The target is a DUF4440 domain-containing protein from Enterobacterales. Its binding site combines strands and helices with loops that carry several arginines and glutamates. The binder is a nanobody, numbered sequentially rather than by an antibody scheme.

Target: MTVVLDEIKALECSLHGVRRKDKLWLEKVLHADFREITRSGVMVDRQQTVAALTAETQDLRLEAEGFQLQTLNESCVILTYKTFLNRGNENRRYTLRASCWTNAGGTGWQMIFHQGTPAAETLTCG

Starting nanobody: QVQLQESGGGLVQAGGSLRLSCAASGSTLNIDSMGWYRQAPGKQRELVAAITTGGSTDYANSVKGRFTISRDNAANTVYLQMNSLKPEDTAVYYCNVLMYIVSSLYKDYWGQGTQVTVSS

Structure prediction before any mutation:
Amino acid sequence: MTVVLDEIKALECSLHGVRRKDKLWLEKVLHADFREITRSGVMVDRQQTVAALTAETQDLRLEAEGFQLQTLNESCVILTYKTFLNRGNENRRYTLRASCWTNAGGTGWQMIFHQGTPAAETLTCG
Amino acid sequence: QVQLQESGGGLVQAGGSLRLSCAASGSTLNIDSMGWYRQAPGKQRELVAAITTGGSTDYANSVKGRFTISRDNAANTVYLQMNSLKPEDTAVYYCNVLMYIVSSLYKDYWGQGTQVTVSS
Repeated sequence: MTVVLDEIKALECSLHGVRRKDKLWLEKVLHADFREITRSGVMVDRQQTVAALTAETQDLRLEAEGFQLQTLNESCVILTYKTFLNRGNENRRYTLRASCWTNAGGTGWQMIFHQGTPAAETLTCG
Repeated sequence: QVQLQESGGGLVQAGGSLRLSCAASGSTLNIDSMGWYRQAPGKQRELVAAITTGGSTDYANSVKGRFTISRDNAANTVYLQMNSLKPEDTAVYYCNVLMYIVSSLYKDYWGQGTQVTVSS
């Protein structure tokens, strides 16, 4: 279990850094049927995701923490975690994230689904 | 692509007020937040105020109670009302639009900047 978590976490985080610009890497890590629901509620597919990740040159500093793995079976897991953009002394605004990873094809773990959801915020007086 | 139209800077005496505005046009569907950063000579760019599409705001401690950010969602326009201005508020103020793209990918857009000068 701990070894599998570290492996899935490393694959997930590879999409947050410079390897996201490597189309061959993305095609290895993203399942053919990959889909994502964006924070704005739009469904995007693998082709759209690869195109967007590889086209963008700006690297903003994303911090990820709180990784937990739920094992459904030998070939299917759900990874949950939270992220924020590190923009200096700004208040952290977290995005809660879930990804589904599969290895049913025997070709290595691939992400088949991802969703980010803005974390609930504490009310503040202005 | 997103284009930003900034206005509202200038010279003002201490204790005075200015109102900055920034309108975003182009591909605006995935705007996460809009706001203002400022940079004084020899300092790093710092957050002044930001507002999310959902209306949540964030302010630098140095401007709380004096500055108010608001947004016209239909026009994709953000306003910064700056009251009780102090000489230390002197800086170039940059409109910022933060867009999310896919997955964990975000992109900053920056205006050209507008000078705010607060005289003693």

Every structure and binding effect here is computed, not measured. Each variant is compared with its parent, the best design so far.

## Variant 1: Ser103Val/Tyr106Asn

In CDR3, Ser103 hydrogen-bonds to target Glu36 and, through its backbone, to Glu36 and Arg97. Tyr106 bonds to target Arg39 and lies against Leu85. The predicted effect of Ser103Val/Tyr106Asn is strongly unfavorable. No reliable complex emerges. Valine lacks serine's hydroxyl and asparagine has less reach than tyrosine, so either could be responsible.

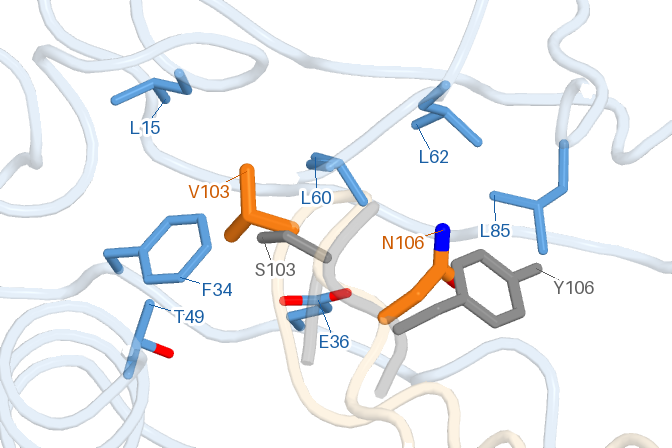
Ser103Val/Tyr106Asn near target Glu36 and Leu85, with old side chains gray, new ones orange and target residues blue. These views use one predicted model apiece and draw its polar contacts as dashes; the discussion ignores those that don't recur across predictions.

## Variant 2: Leu98Ile/Asp108Pro

CDR3's Leu98 rests on target Leu85, while Asp108 forms a salt bridge with target Arg87, touches Leu60 and makes a backbone bond to Gln58. With these two mutations, predicted affinity falls sharply. The binder cannot be placed with confidence. Proline removes both the charge and the backbone NH, though isoleucine's branching may also matter.

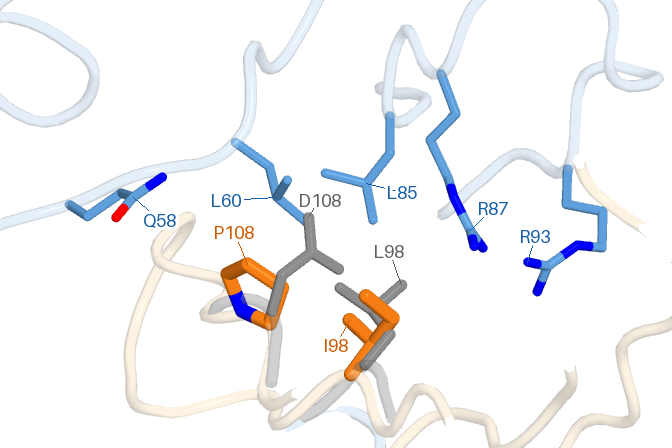
Leu98Ile/Asp108Pro near target Gln58, Leu85 and Arg87.

## Variant 3: Asp58Asn/Leu98Phe

CDR2's Asp58 hydrogen-bonds to target Asn91 but sits near the like-charged Glu90; Leu98 contacts target Leu85. With Asp58Asn/Leu98Phe in place, the binder is predicted to perform far below the parent. No dependable pose results. Any relief of charge repulsion is apparently outweighed, perhaps because the ring fits poorly.

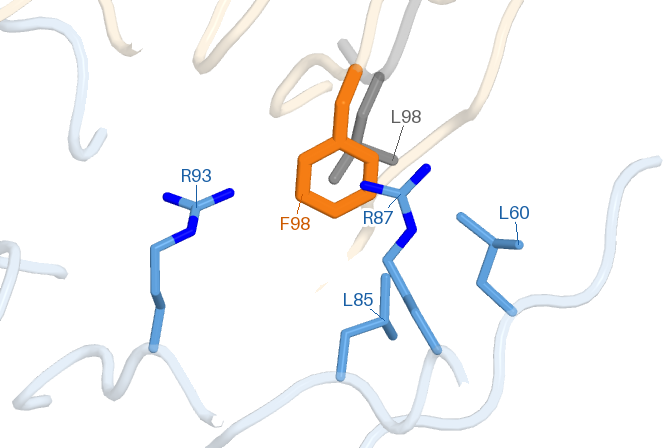
Leu98Phe near target Leu85 and Arg87.

## Variant 4: Leu98Tyr/Tyr100Phe

These CDR3 residues lean on target Leu85 and Arg39, respectively. This variant is expected to bind much more loosely. Its docking is uncertain. Isoleucine, phenylalanine and tyrosine at 98 suggest a preference for leucine's shape, but each came with another mutation.

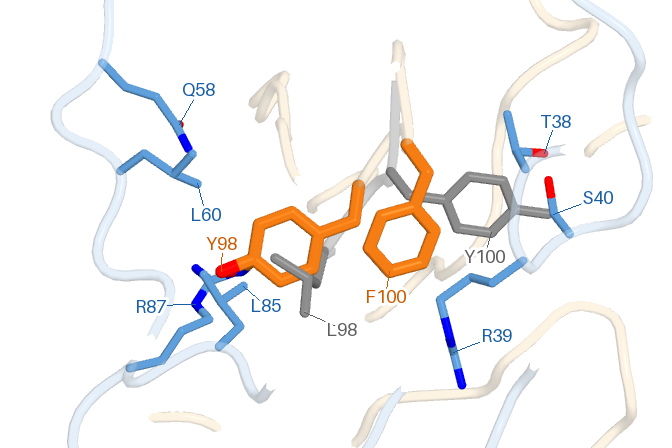
Leu98Tyr/Tyr100Phe near target Arg39 and Leu85.

## Variant 5: Asn30Arg/Val102His

CDR1's Asn30 hydrogen-bonds to target Ser40, and CDR3's Val102 nestles against the target helix at Thr49, Ala52 and Leu53. The computed verdict is strongly unfavorable. The model finds no convincing arrangement. Histidine may crowd the helix, or the new arginine may be repelled by target Arg39.

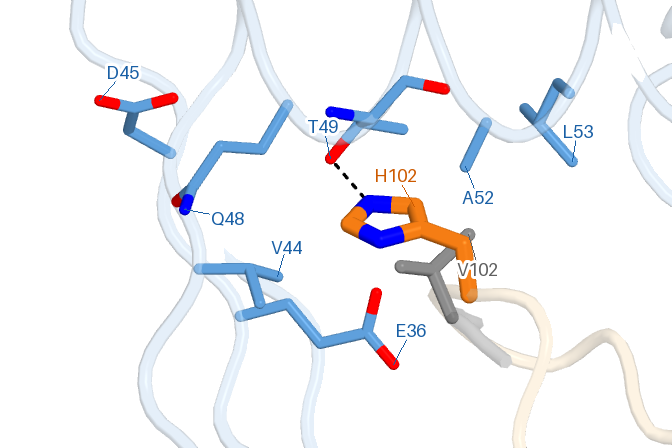
Val102His near target Thr49, Ala52 and Leu53.

## Variant 6: Asp58Leu/Asp108Ser

The binder's Asp58 bonds to target Asn91, and its Asp108 pairs with target Arg87. Replace both, and predicted affinity drops steeply. There is no trustworthy pose to inspect, but shedding two negative charges plausibly hurts against an arginine-rich surface.

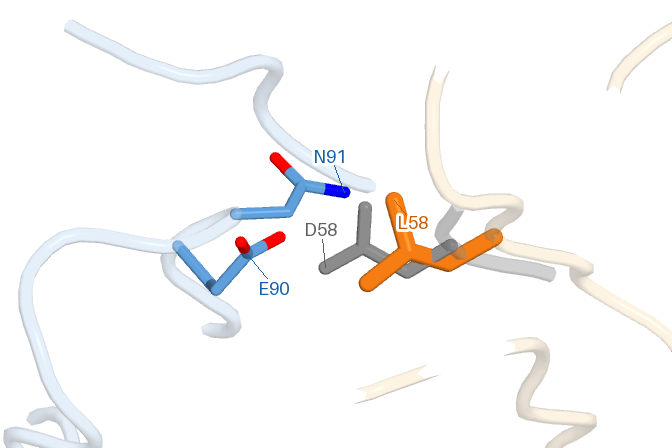
Asp58Leu near target Glu90 and Asn91.

## Variant 7: Ser33Thr/Asp108Ile

CDR1's Ser33 only grazes target Arg93, whereas Asp108 engages target Arg87, Leu60 and Gln58. With this pair, the binder is predicted to underperform the parent. Thr33 finds no stable partner, and Ile108 keeps only the backbone bond to Gln58. The Arg87 salt bridge disappears, as does one between binder Asp32 and target Arg93, so weaker charge pairing is a likely cause.

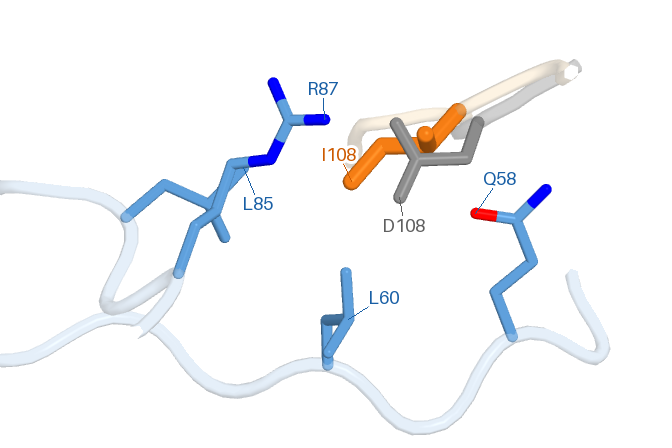
Asp108Ile near target Gln58, Leu60 and Arg87.

## Variant 8: Tyr100Asn

Tyr100 in CDR3 lies against target Arg39. This variant is predicted to bind more tightly and becomes the parent. Asn100 keeps that contact and adds a hydrogen bond to Arg39's backbone, while binder Tyr106 gains one to target Arg97. Hydrogen bonds from binder Asn30, Asp58 and Asn96 are lost, yet a small amide seems to suit this target loop better than a ring.

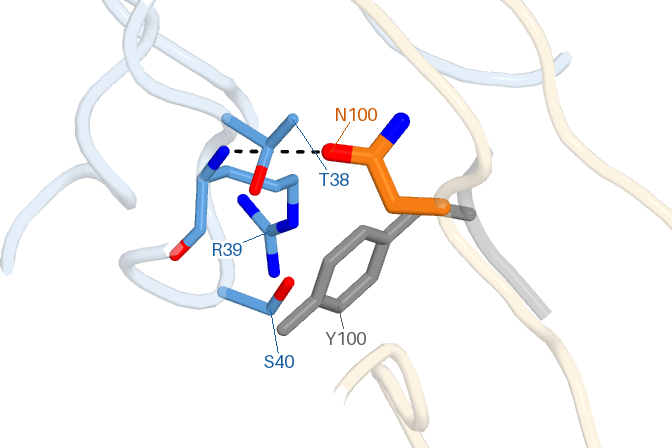
Tyr100Asn near target Thr38, Arg39 and Ser40.

## Variant 9: Leu98Met/Tyr106Asn

Leu98 and Tyr106 both contact target Leu85, and Tyr106 also touches Arg39 and bonds to Arg97. The prediction for this pair is strongly unfavorable. No binding mode is well defined. Changing both may undermine the contact with Leu85, although neither mutation is tested alone.

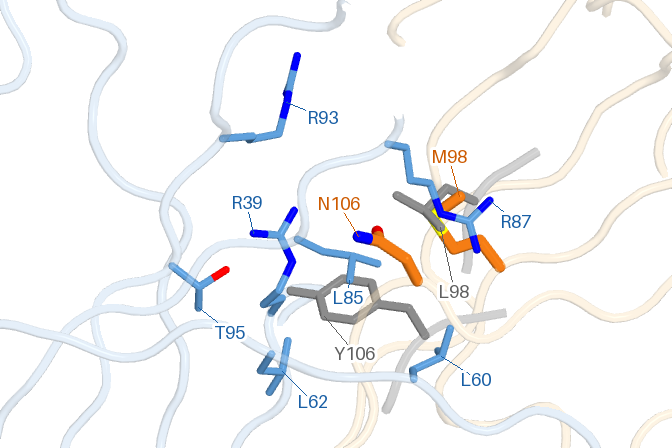
Leu98Met/Tyr106Asn near target Arg39, Leu62 and Leu85.

## Variant 10: Asn30Glu/Ser103His

Binder Asn30 now just brushes target Ser40 and Val42. Ser103 makes backbone bonds to target Glu36 and Arg97 and touches His114. With both replaced, computed affinity falls a long way. Glu30 remains peripheral. His103 keeps the backbone bonds and reaches target Leu15 and Met111, but binder Tyr106 loses its bond to Arg97. The contacts hardly explain so large a drop; histidine may strain a snug site.

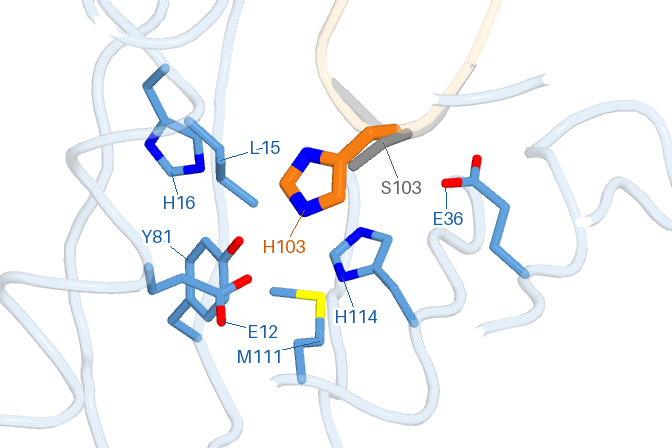
Ser103His near target Leu15, Glu36 and His114.

## Variant 11: Val102Gln/Ser104Tyr

In CDR3, Val102 contacts target Ala52 and Leu53, and Ser104 skims target His16, Leu62 and Arg97. Modelled with both mutations, the binder roughly matches the parent, which is retained. Gln102 bonds to target Thr49, and Tyr104 fills out its surroundings and bonds to target Glu12 and His114. Binder Asn100 and Tyr106 lose their bonds to Arg39 and Arg97, possibly cancelling those gains.

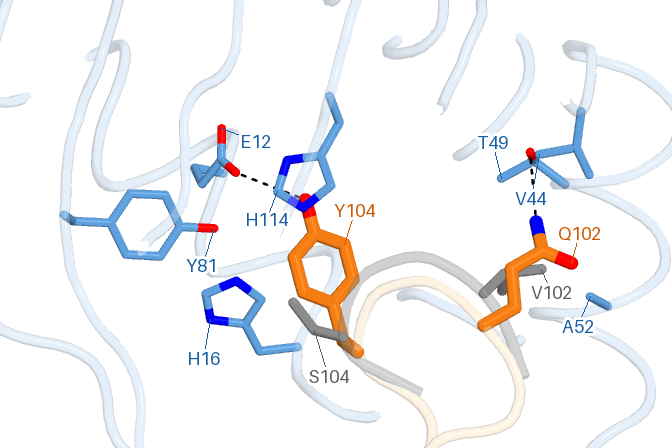
Val102Gln/Ser104Tyr near target Glu12, Thr49 and His114.

## Variant 12: Ala50Leu/Ser104Thr

CDR2's Ala50 has no lasting target contact, and Ser104 only lightly meets target His16, Leu62 and Arg97. Predicted binding is tighter, and both mutations carry forward. Leu50 reaches target Arg93, and Thr104 settles against the residues serine skimmed. Both probably fill spare room, though their contributions cannot be separated.

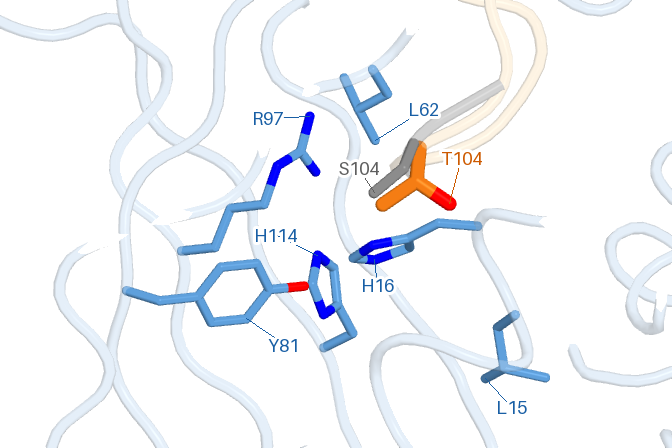
Ser104Thr near target His16, Leu62 and Arg97.

## Variant 13: Thr52Asn/Thr104Ser

CDR2's Thr52 grazes target Arg93, while Thr104 sits against target His16, Leu62 and Arg97. The computed effect is unfavorable. Asn52 makes only glancing contact with target Arg39, and Ser104 loosens its hold. This fits a useful role for threonine's methyl at 104, without isolating it.

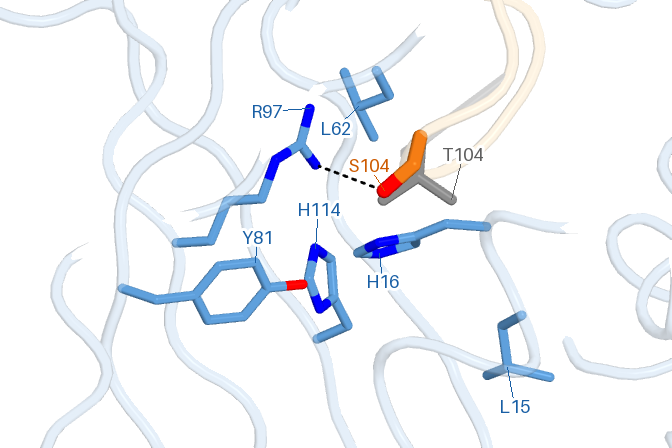
Thr104Ser near target His16, Leu62 and Arg97.

## Variant 14: Tyr106Leu

Tyr106 spans target Arg39 and Leu85 and bonds to Arg97. Put leucine there, and predicted affinity falls. Leu106 contacts target Leu60, Leu62 and Leu85 but leaves both arginines, and binder Leu105 loses target Arg20 and Ala52. Hydrophobic contact alone seems insufficient in this partly polar spot.

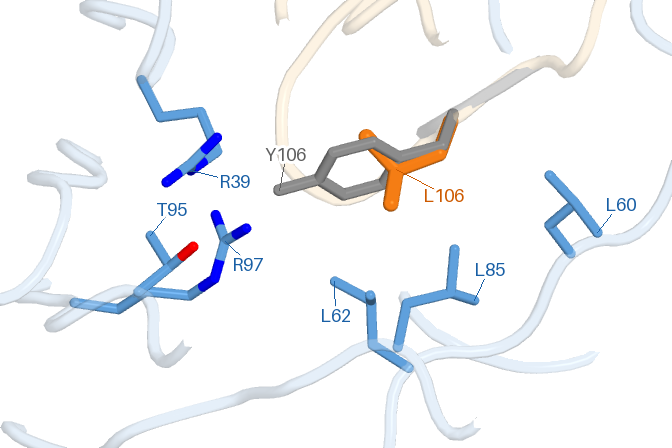
Tyr106Leu near target Leu60, Leu62, Leu85 and Arg97.

## Variant 15: Thr53Ile/Tyr106Gln

CDR2's Thr53 makes no persistent target contact; Tyr106 again meets target Arg39, Leu85 and Arg97. With this pair, the binder is predicted to outperform the parent, and both mutations are kept. Ile53 stays clear of the target, and Gln106 retains only Leu85. Binder Asn96 and Leu98 gain contact with target Arg87, and Asn100 bonds to target Ser40, although Val102 and Ser103 lose some contacts. The benefit may be indirect and cannot be assigned to either mutation.

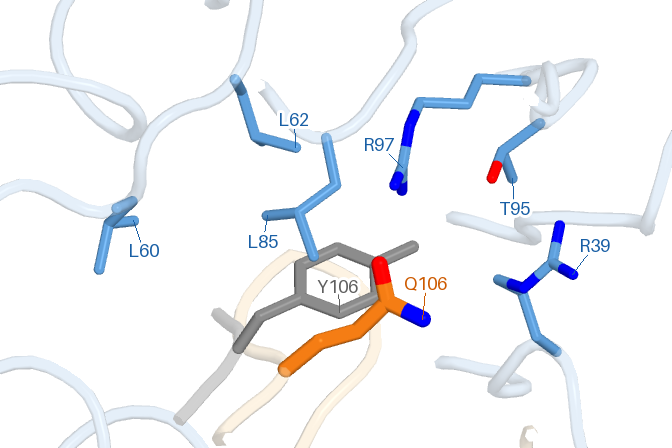
Tyr106Gln near target Arg39, Leu85 and Arg97.

## The resulting design

The best design carries Ala50Leu/Thr53Ile/Tyr100Asn/Ser104Thr/Tyr106Gln. It is predicted to bind far better than the start, with a confidently modelled interface.

Final nanobody: QVQLQESGGGLVQAGGSLRLSCAASGSTLNIDSMGWYRQAPGKQRELVALITIGGSTDYANSVKGRFTISRDNAANTVYLQMNSLKPEDTAVYYCNVLMNIVSTLQKDYWGQGTQVTVSS

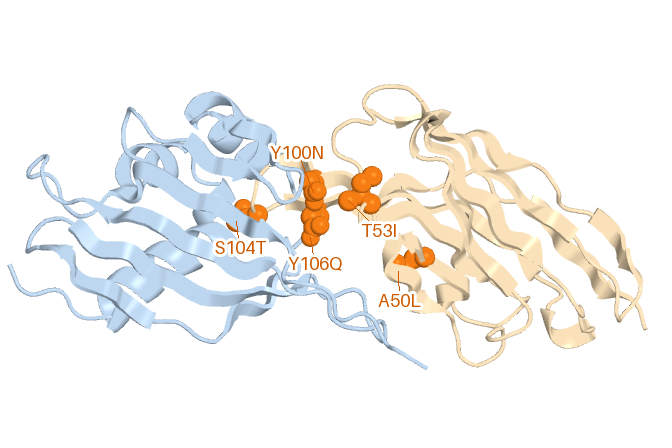
The final complex, with the target pale blue, the binder pale orange and changed side chains as orange spheres.

## What this target wants

The predictions favor acidic binder residues opposite the target's arginines: Asp32 at Arg39, Asp58 at Arg93, and Asp108 at Arg61 and Arg87. Binder Lys107 complements target Glu56, and framework Tyr37 bonds to target Arg87 and Glu90.

CDR3 carries most of the interface. The models favor leucine at 98 against target Leu85, a small amide at 100 beside Arg39 and Ser40, and serine at 103 bonding to Glu36 and Arg97. Binder Val102 and Leu105 give nonpolar cover to the target helix at Ala52, while Thr104 meets target Leu62. At 106, tyrosine or glutamine, both polar with some reach, appears preferable to leucine or asparagine.

The predictions argue against removing the charge at 58 or 108, replacing Leu98, or enlarging Ser103, though all that evidence comes from paired mutations. Extra contacts are not enough in themselves when they come at the expense of the surrounding hydrogen bonds.